# Tuning a helical minibinder against a cyanobacterial tetratricopeptide protein

The target was a tetratricopeptide protein from cyanobacteria (Cyanophyceae), possibly a single domain of it.

Target sequence: MAELPKITLLALLIALEQLETPLGPQEKQALENTAQQLYLDPDDWDFIKEGLMAVVEANPKLSHNYCAALAQLQMIKGNIPSEQMFTQEEVETELPRENKEPTTFGFFEGEPDRESDEILNLTIDVLTRKEPEKAVKNLSFLKRLRSQLSKPQTL

The starting minibinder, 87 residues long: MSREEIRRVRQRRARVDIRNLRSLLERVTEAIERGAPLRIVERLFRLLVKAFRIVVNDPYARALGIDDLVVEYYRVVRAFERFEGRN

Modelled complex:
Amino acid sequence: MAELPKITLLALLIALEQLETPLGPQEKQALENTAQQLYLDPDDWDFIKEGLMAVVEANPKLSHNYCAALAQLQMIKGNIPSEQMFTQEEVETELPRENKEPTTFGFFEGEPDRESDEILNLTIDVLTRKEPEKAVKNLSFLKRLRSQLSKPQTL
Amino acid sequence: MSREEIRRVRQRRARVDIRNLRSLLERVTEAIERGAPLRIVERLFRLLVKAFRIVVNDPYARALGIDDLVVEYYRVVRAFERFEGRN
């Protein structure tokens, strides 16, 4: 079960989407290193998260966006209705392969534990892009998710 | 999926895995050369071992020619062992 990593990864993606200033080169490199770690050794999550949070905490706007998204996602315990989830076709259309930087995708038949983790694979894809904060804005999934998170809860 | 489509997918994956291996060979070497903390170098080296295993166990990656990477890998292993012994 990887629900705790999924909440953090979703909060990061939302935080990046809401970022209105470009990431600096060191931030981009640190996110690419995070994606490499997630790809090669996702079970080392505690260490990966430590490095990721250092990047987030060093950027005040990103940190603010992250904390807000995290709080909203925790209210729904990271549970996304299946009809709000993205399809692989949707991601391939919205995140076309960069000629120089394609890294990993969700149809690796020989790796069952990674092929079943759609959020992990999406995060790896975004974080390996030359401009992750721009790429993430193309994802209609995040717009749907933010809309869902903004809905009032019925008492 | 046709045999040709499967082959293209596996070849693309092999190229990605080779790129990761090259990246980690460079990252470990640079961390050792600058004298990074042992904790950092150990974690990078563990990633390197995983990246190496993926490449050498993949016949599609081997078909692309990896002898130079294997030679460099063992050079970096020896460098790491010396670094670890000093720290």

The site centered on a helical stretch of the target from N33 to E50, with a loop around R97 nearby. On the binder's first helix, R13 and D17 hydrogen-bonded to target Y39, while N20, S23 and R27 did so to target Q36. On its second helix, L47 and A51 rested against target L40, and R39, R43, R46 and K50 formed salt bridges with an acidic patch of target D41, D44 and E50.

All structures and outcomes here were computed, and none was measured in an assay. Each mutant was made from the best design so far and compared with it, and substitutions always refer to the binder.

## 1. R12K

The predicted effect of R12K was that binding became neither stronger nor weaker. Binder R12, in the first helix, had lain against target R97, an awkward meeting of like charges. Lysine kept the charge but leaned on target F108, and the binder moved. Its R13 gained a hydrogen bond to the backbone of target G106, while D17 and S23 lost theirs to target Y39 and Q36. These changes may have cancelled out, and the substitution was not kept.

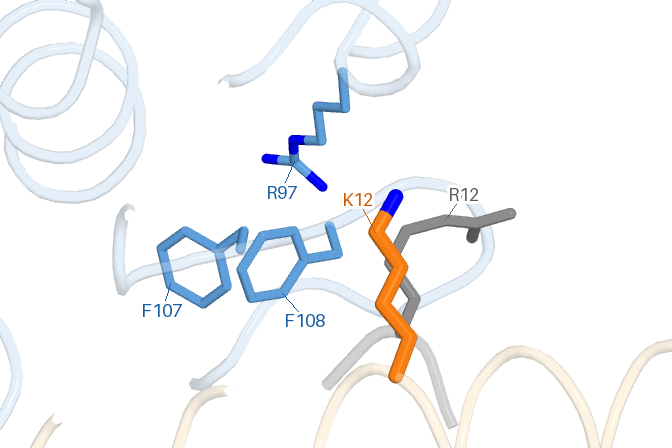
R12K near target R97, F107 and F108, with the old side chain gray, the new one orange and target residues blue. These views use one predicted model apiece and draw its polar contacts as dashes; the text counts only contacts that most of the models share.

## 2. R43N

For R43N, the predicted outcome was a large loss of affinity. Binder R43, in the second helix, had paired with target D44 and lain against target F47. The short, neutral asparagine still met F47 but could not form the salt bridge. The binder also shifted, breaking the hydrogen bonds from N20 and S23 to target Q36, which suggests that this arginine helped seat both helices.

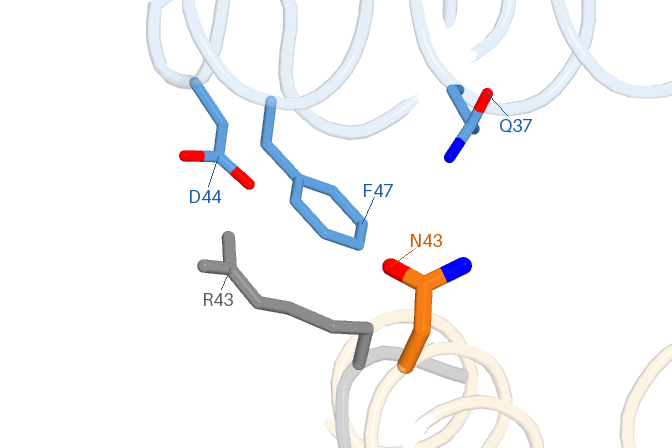
R43N beside target Q37, D44 and F47.

## 3. R43H

When R43H was introduced, the modelled complex was weaker. Histidine kept the contact with target F47 and hydrogen-bonded to target Q37, and binder R19 gained a salt bridge to target E101. The pairing with target D44 was again missing, however. Histidine is shorter than arginine and mostly uncharged, so it probably replaced only part of its role.

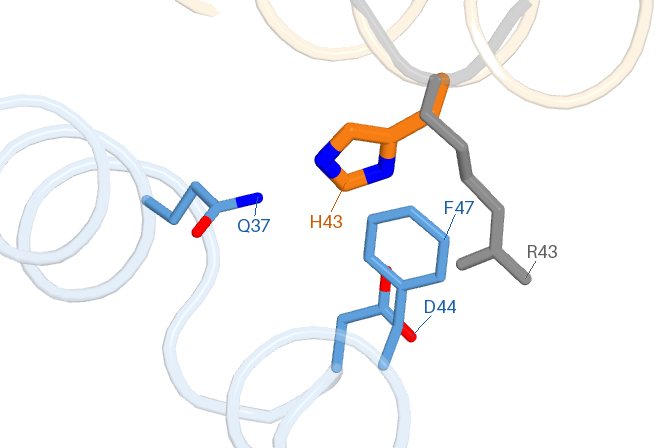
R43H with target Q37, D44 and F47.

## 4. R12Q/L24F/R46L

The expected effect of R12Q/L24F/R46L was much weaker binding. The mutant could not be placed reliably on the target, so its contacts were unknown. It removed the charge beside target R97, enlarged the leucine resting on target Q36, and deleted the arginine that paired with target D41 and D44. No single substitution could be blamed.

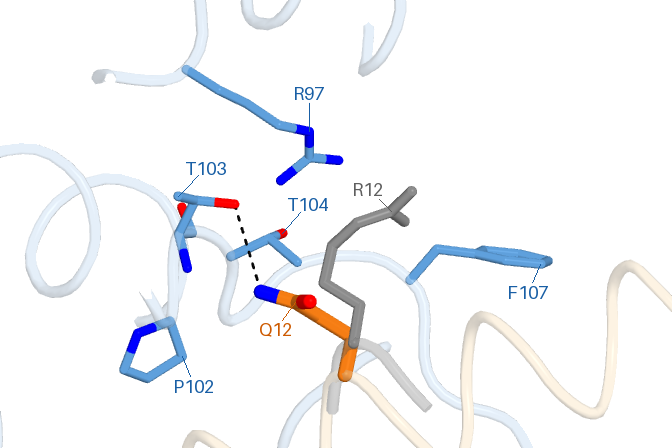
R12Q near target R97, P102, T103, T104 and F107.

## 5. R39L

R39L gave a predicted loss of affinity. Binder R39, in the second helix, had formed a salt bridge with target E50, whereas leucine made no lasting contact. A hydrocarbon side chain offers little to a carboxylate, and the reduced positive charge facing the acidic patch plausibly explained the decline.

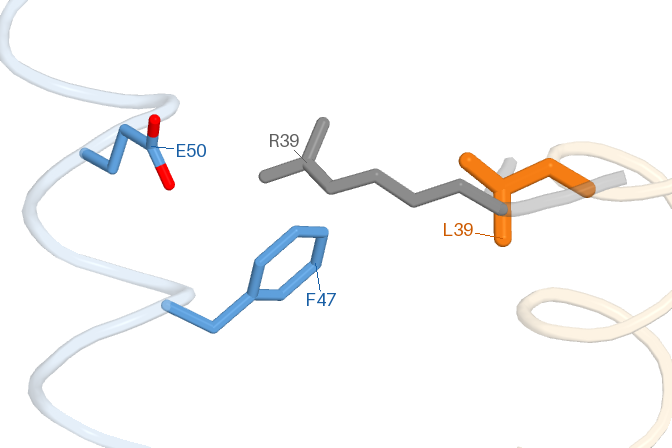
R39L near target F47 and E50.

## 6. D17H/L24F/R39T

With D17H/L24F/R39T, the modelled complex was far weaker. Binder F24 reached target Q37 and L40 as well as Q36, but polar contacts suffered. H17 only grazed target Y39, R13 lost its hold on that tyrosine, and T39 gave up the salt bridge to target E50. The extra packing apparently did not offset these losses, although the individual effects could not be separated.

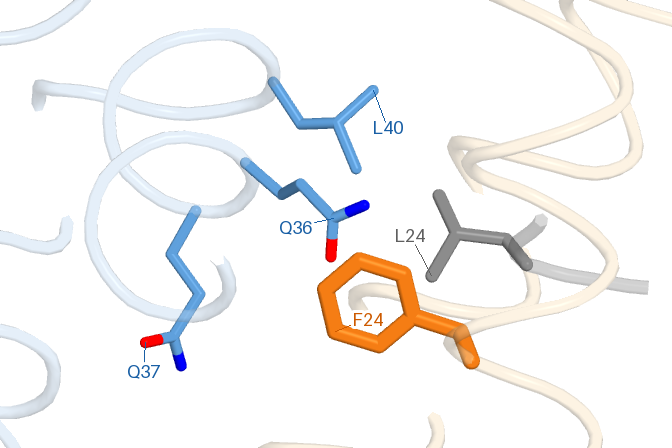
L24F against target Q36, Q37 and L40.

## 7. R13I/R19K/R27E

R13I/R19K/R27E was predicted to weaken binding greatly, and no dependable complex emerged. All three positions lay in the first helix. Isoleucine could not supply the hydrogen bond from R13 to target Y39, and glutamate reversed the charge beside target N33 and Q36. R19K was a milder change at a residue that only skimmed target K100 and E101. Which mattered most remained open.

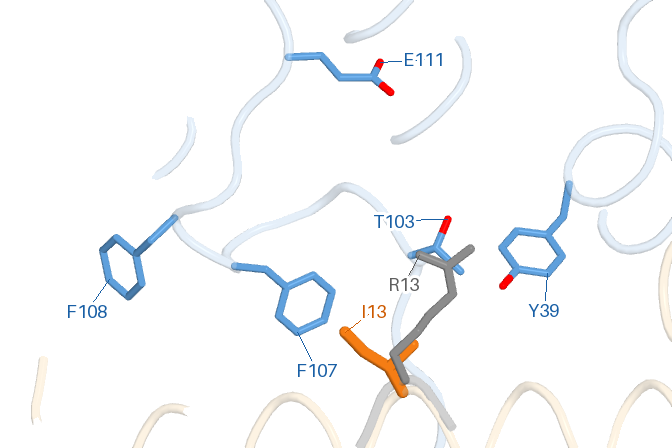
R13I near target Y39, T103, F107, F108 and E111.

## 8. V16I/R39E/L47D

For V16I/R39E/L47D, the predicted outcome was a steep fall in affinity, with no trustworthy binding arrangement. Binder V16 had only brushed target P102, and isoleucine enlarged it modestly. The other substitutions put acids where the binder had met target E50 and L40. Charge repulsion and the cost of burying an aspartate were both plausible causes, but neither was tested alone.

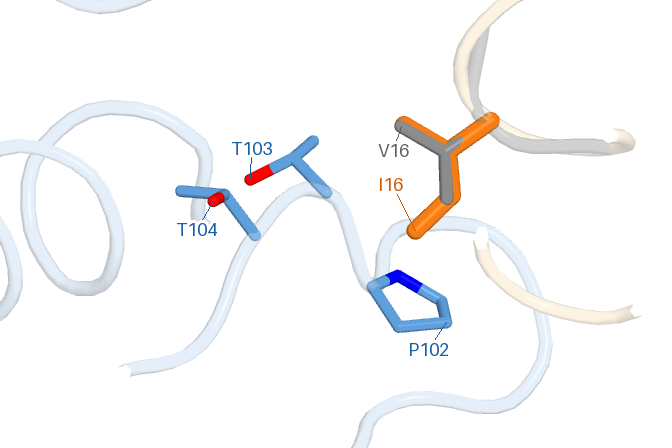
V16I laid onto the earlier design's pose, near target P102, T103 and T104.

## 9. R12E

Introducing R12E made the modelled complex weaker. An acid might have been expected to pair with target R97, but glutamate made only glancing contact with target P102. Elsewhere, binder R13 let go of target Y39, and R46 lost its salt bridge to target D41. Since lysine was tolerated here, positive charge may have suited this broadly acidic target despite the neighboring arginine.

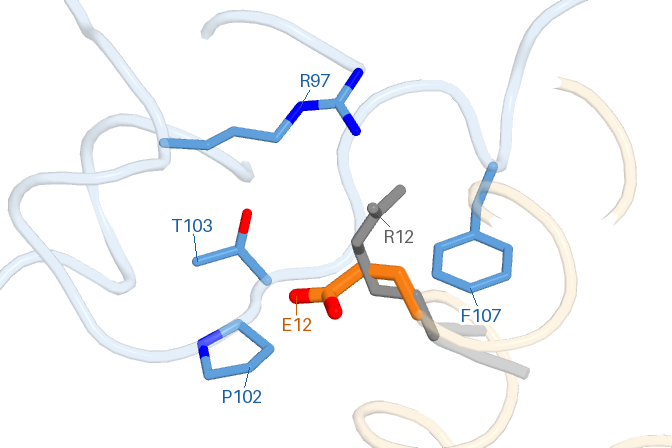
R12E near target R97, P102, T103 and F107.

## 10. R19Q/R39H/L47N

The predicted effect of R19Q/R39H/L47N was much weaker binding, and the binder's position was uncertain. The mutant gave up positive charges near target E101 and E50, and replaced the leucine lying against target Q37 and L40 with a polar amide. As in mutant 8, positions 39 and 47 changed together, so the importance of L47 could only be suspected.

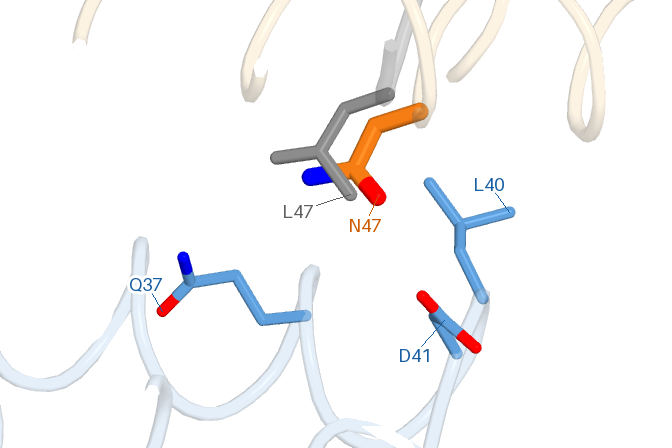
L47N beside target Q37, L40 and D41.

## 11. R43Y

R43Y brought a large predicted loss of affinity. Tyrosine might have stacked on target F47, but no credible complex was obtained. Like asparagine and histidine, it lacked the long, flexible, positively charged side chain that had reached target D44. An aromatic ring seemed a poor substitute for that combination.

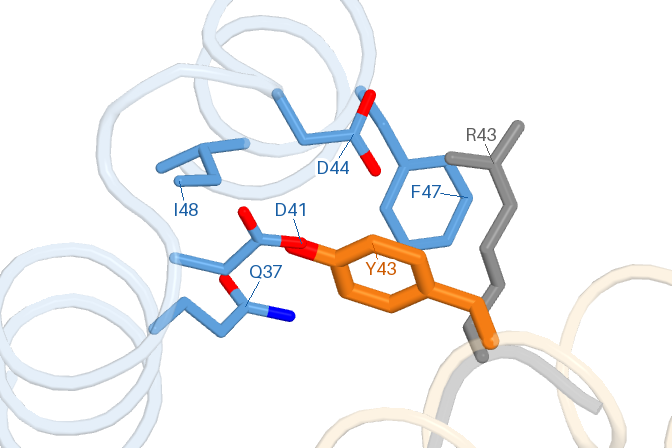
R43Y among target Q37, D41, D44, F47 and I48.

## 12. R27F

When R27F was introduced, the complex was predicted to be far weaker and could not be modelled with confidence. Binder R27 had lain along target N33 and hydrogen-bonded to target Q36. Phenylalanine is bulky and cannot make that bond, so it probably fitted poorly among these amides.

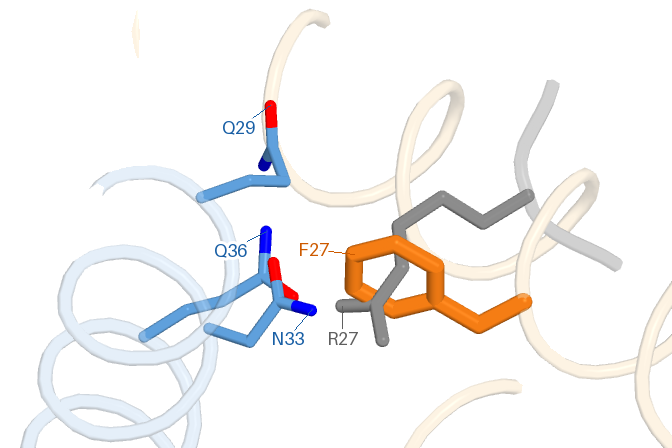
R27F near target Q29, N33 and Q36.

## 13. D17S

The expected effect of D17S was a sharp weakening of binding, with no well-defined placement on the target. Binder D17 had hydrogen-bonded to target Y39, and serine is shorter and uncharged. That bond had also disappeared in mutant 1 without a net penalty, so its loss alone did not explain the result.

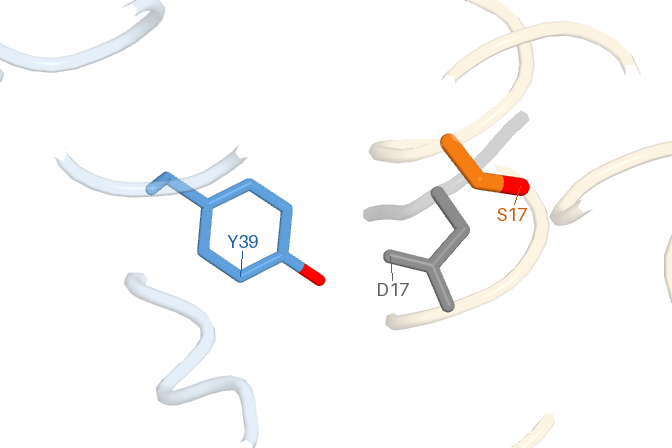
D17S opposite target Y39.

## 14. I54L

For I54L, the predicted outcome was a gain of affinity. Binder I54, in the second helix, had just reached target L40, and leucine lightly touched both L40 and Y39. Leucine branches farther from the backbone and favors helices, which may have improved the fit.

The contacts did not fully explain the gain, because binder R13 stopped packing against target Y39, and R39 and R46 lost their salt bridges to target E50 and D41. Those particular pairings were evidently dispensable here. This mutant became the best design so far.

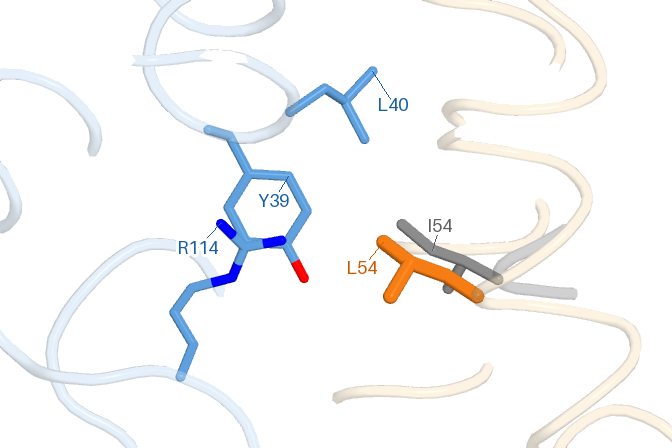
I54L near target Y39, L40 and R114.

## 15. V9A/V16Y/R27Q

With V9A/V16Y/R27Q added to the I54L design, the modelled complex was tighter. In the first helix, V16 had made only marginal contact with target P102, whereas tyrosine nestled against target Y39, P102, F105 and T128. Its broad ring appeared well suited to this largely nonpolar cluster, which spanned helices and a loop.

Binder Q27 left target N33 but kept the hydrogen bond to Q36, as phenylalanine could not have done. A9 came faintly into contact with target F108, where valine had had no consistent partner. Y16 made the most visible change, but no mutant isolated its contribution. All three substitutions were carried forward.

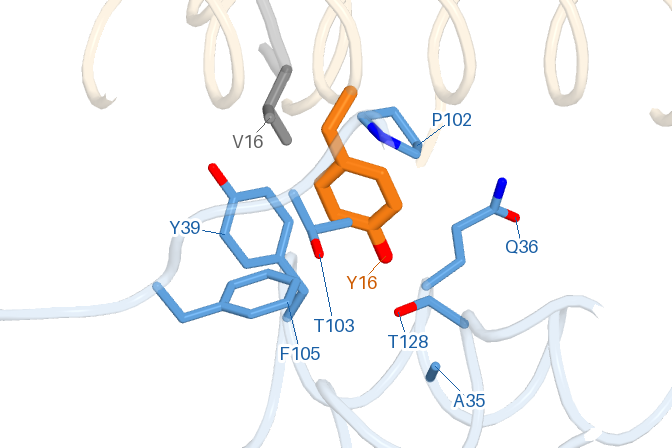
V16Y among target A35, Q36, Y39, P102, T103, F105 and T128.

## 16. R13Q

R13Q was predicted to leave binding about the same. In the best design so far, binder R13 hydrogen-bonded to the backbone of target G106, lay against F108 and formed a salt bridge with E111. Glutamine exchanged these contacts for a hydrogen bond to target Y39, suggesting that a long polar side chain had more than one workable arrangement here. The substitution was not kept.

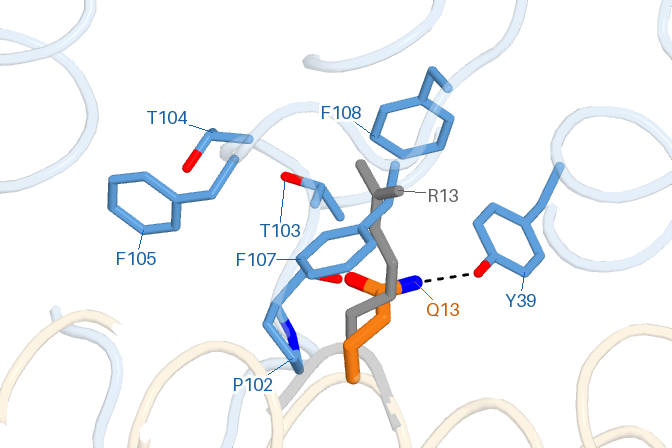
R13Q near target Y39, P102, F105, F107 and F108.

## The final design

The best design overall was mutant 15, carrying V9A/V16Y/R27Q/I54L. Its interface was modelled with confidence, and it was predicted to bind far more strongly than the starting design.

Final sequence: MSREEIRRARQRRARYDIRNLRSLLEQVTEAIERGAPLRIVERLFRLLVKAFRLVVNDPYARALGIDDLVVEYYRVVRAFERFEGRN

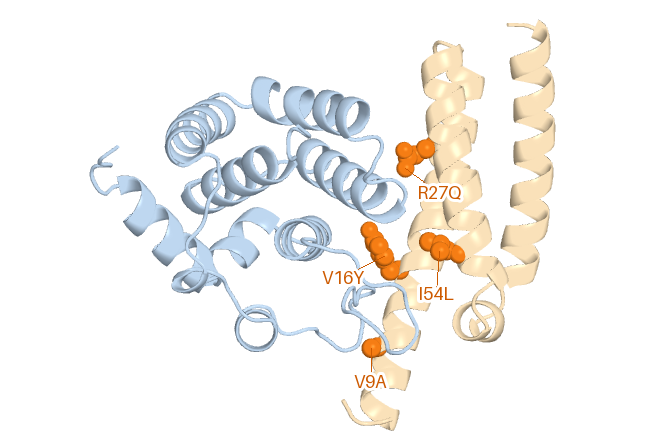
The whole final complex, with the target pale blue, the binder pale orange and side chains that differ from the start shown as orange spheres.

## What this target wants from a binder

On the first helix, the predictions favored polar side chains at binder positions 20, 23 and 27 to hydrogen-bond with target Q36, and aspartate at 17 facing target Y39. The best design also set a tyrosine at 16 against target Y39, P102, F105 and T128, although it was only tested alongside other substitutions. Position 13 accepted arginine or glutamine, and position 12 arginine or lysine.

On the second helix, the favored design covered target L40 with nonpolar L47 and A51, and placed leucine at 54 against target Y39. Basic R46 and K50 paired with target D44 and D41. Arginine outperformed every replacement tried at 43, even though its remaining contact in the final model was with target F47.

The predictions argued against replacing R43, or introducing glutamate at 12, serine at 17, phenylalanine at 27 or leucine at 39. Polar residues at 47 also looked risky, though only in combinations. Overall, they favored keeping positive charge toward the target's acidic patch and hydrogen bonds around its Q36, while improving nonpolar fit near its Y39.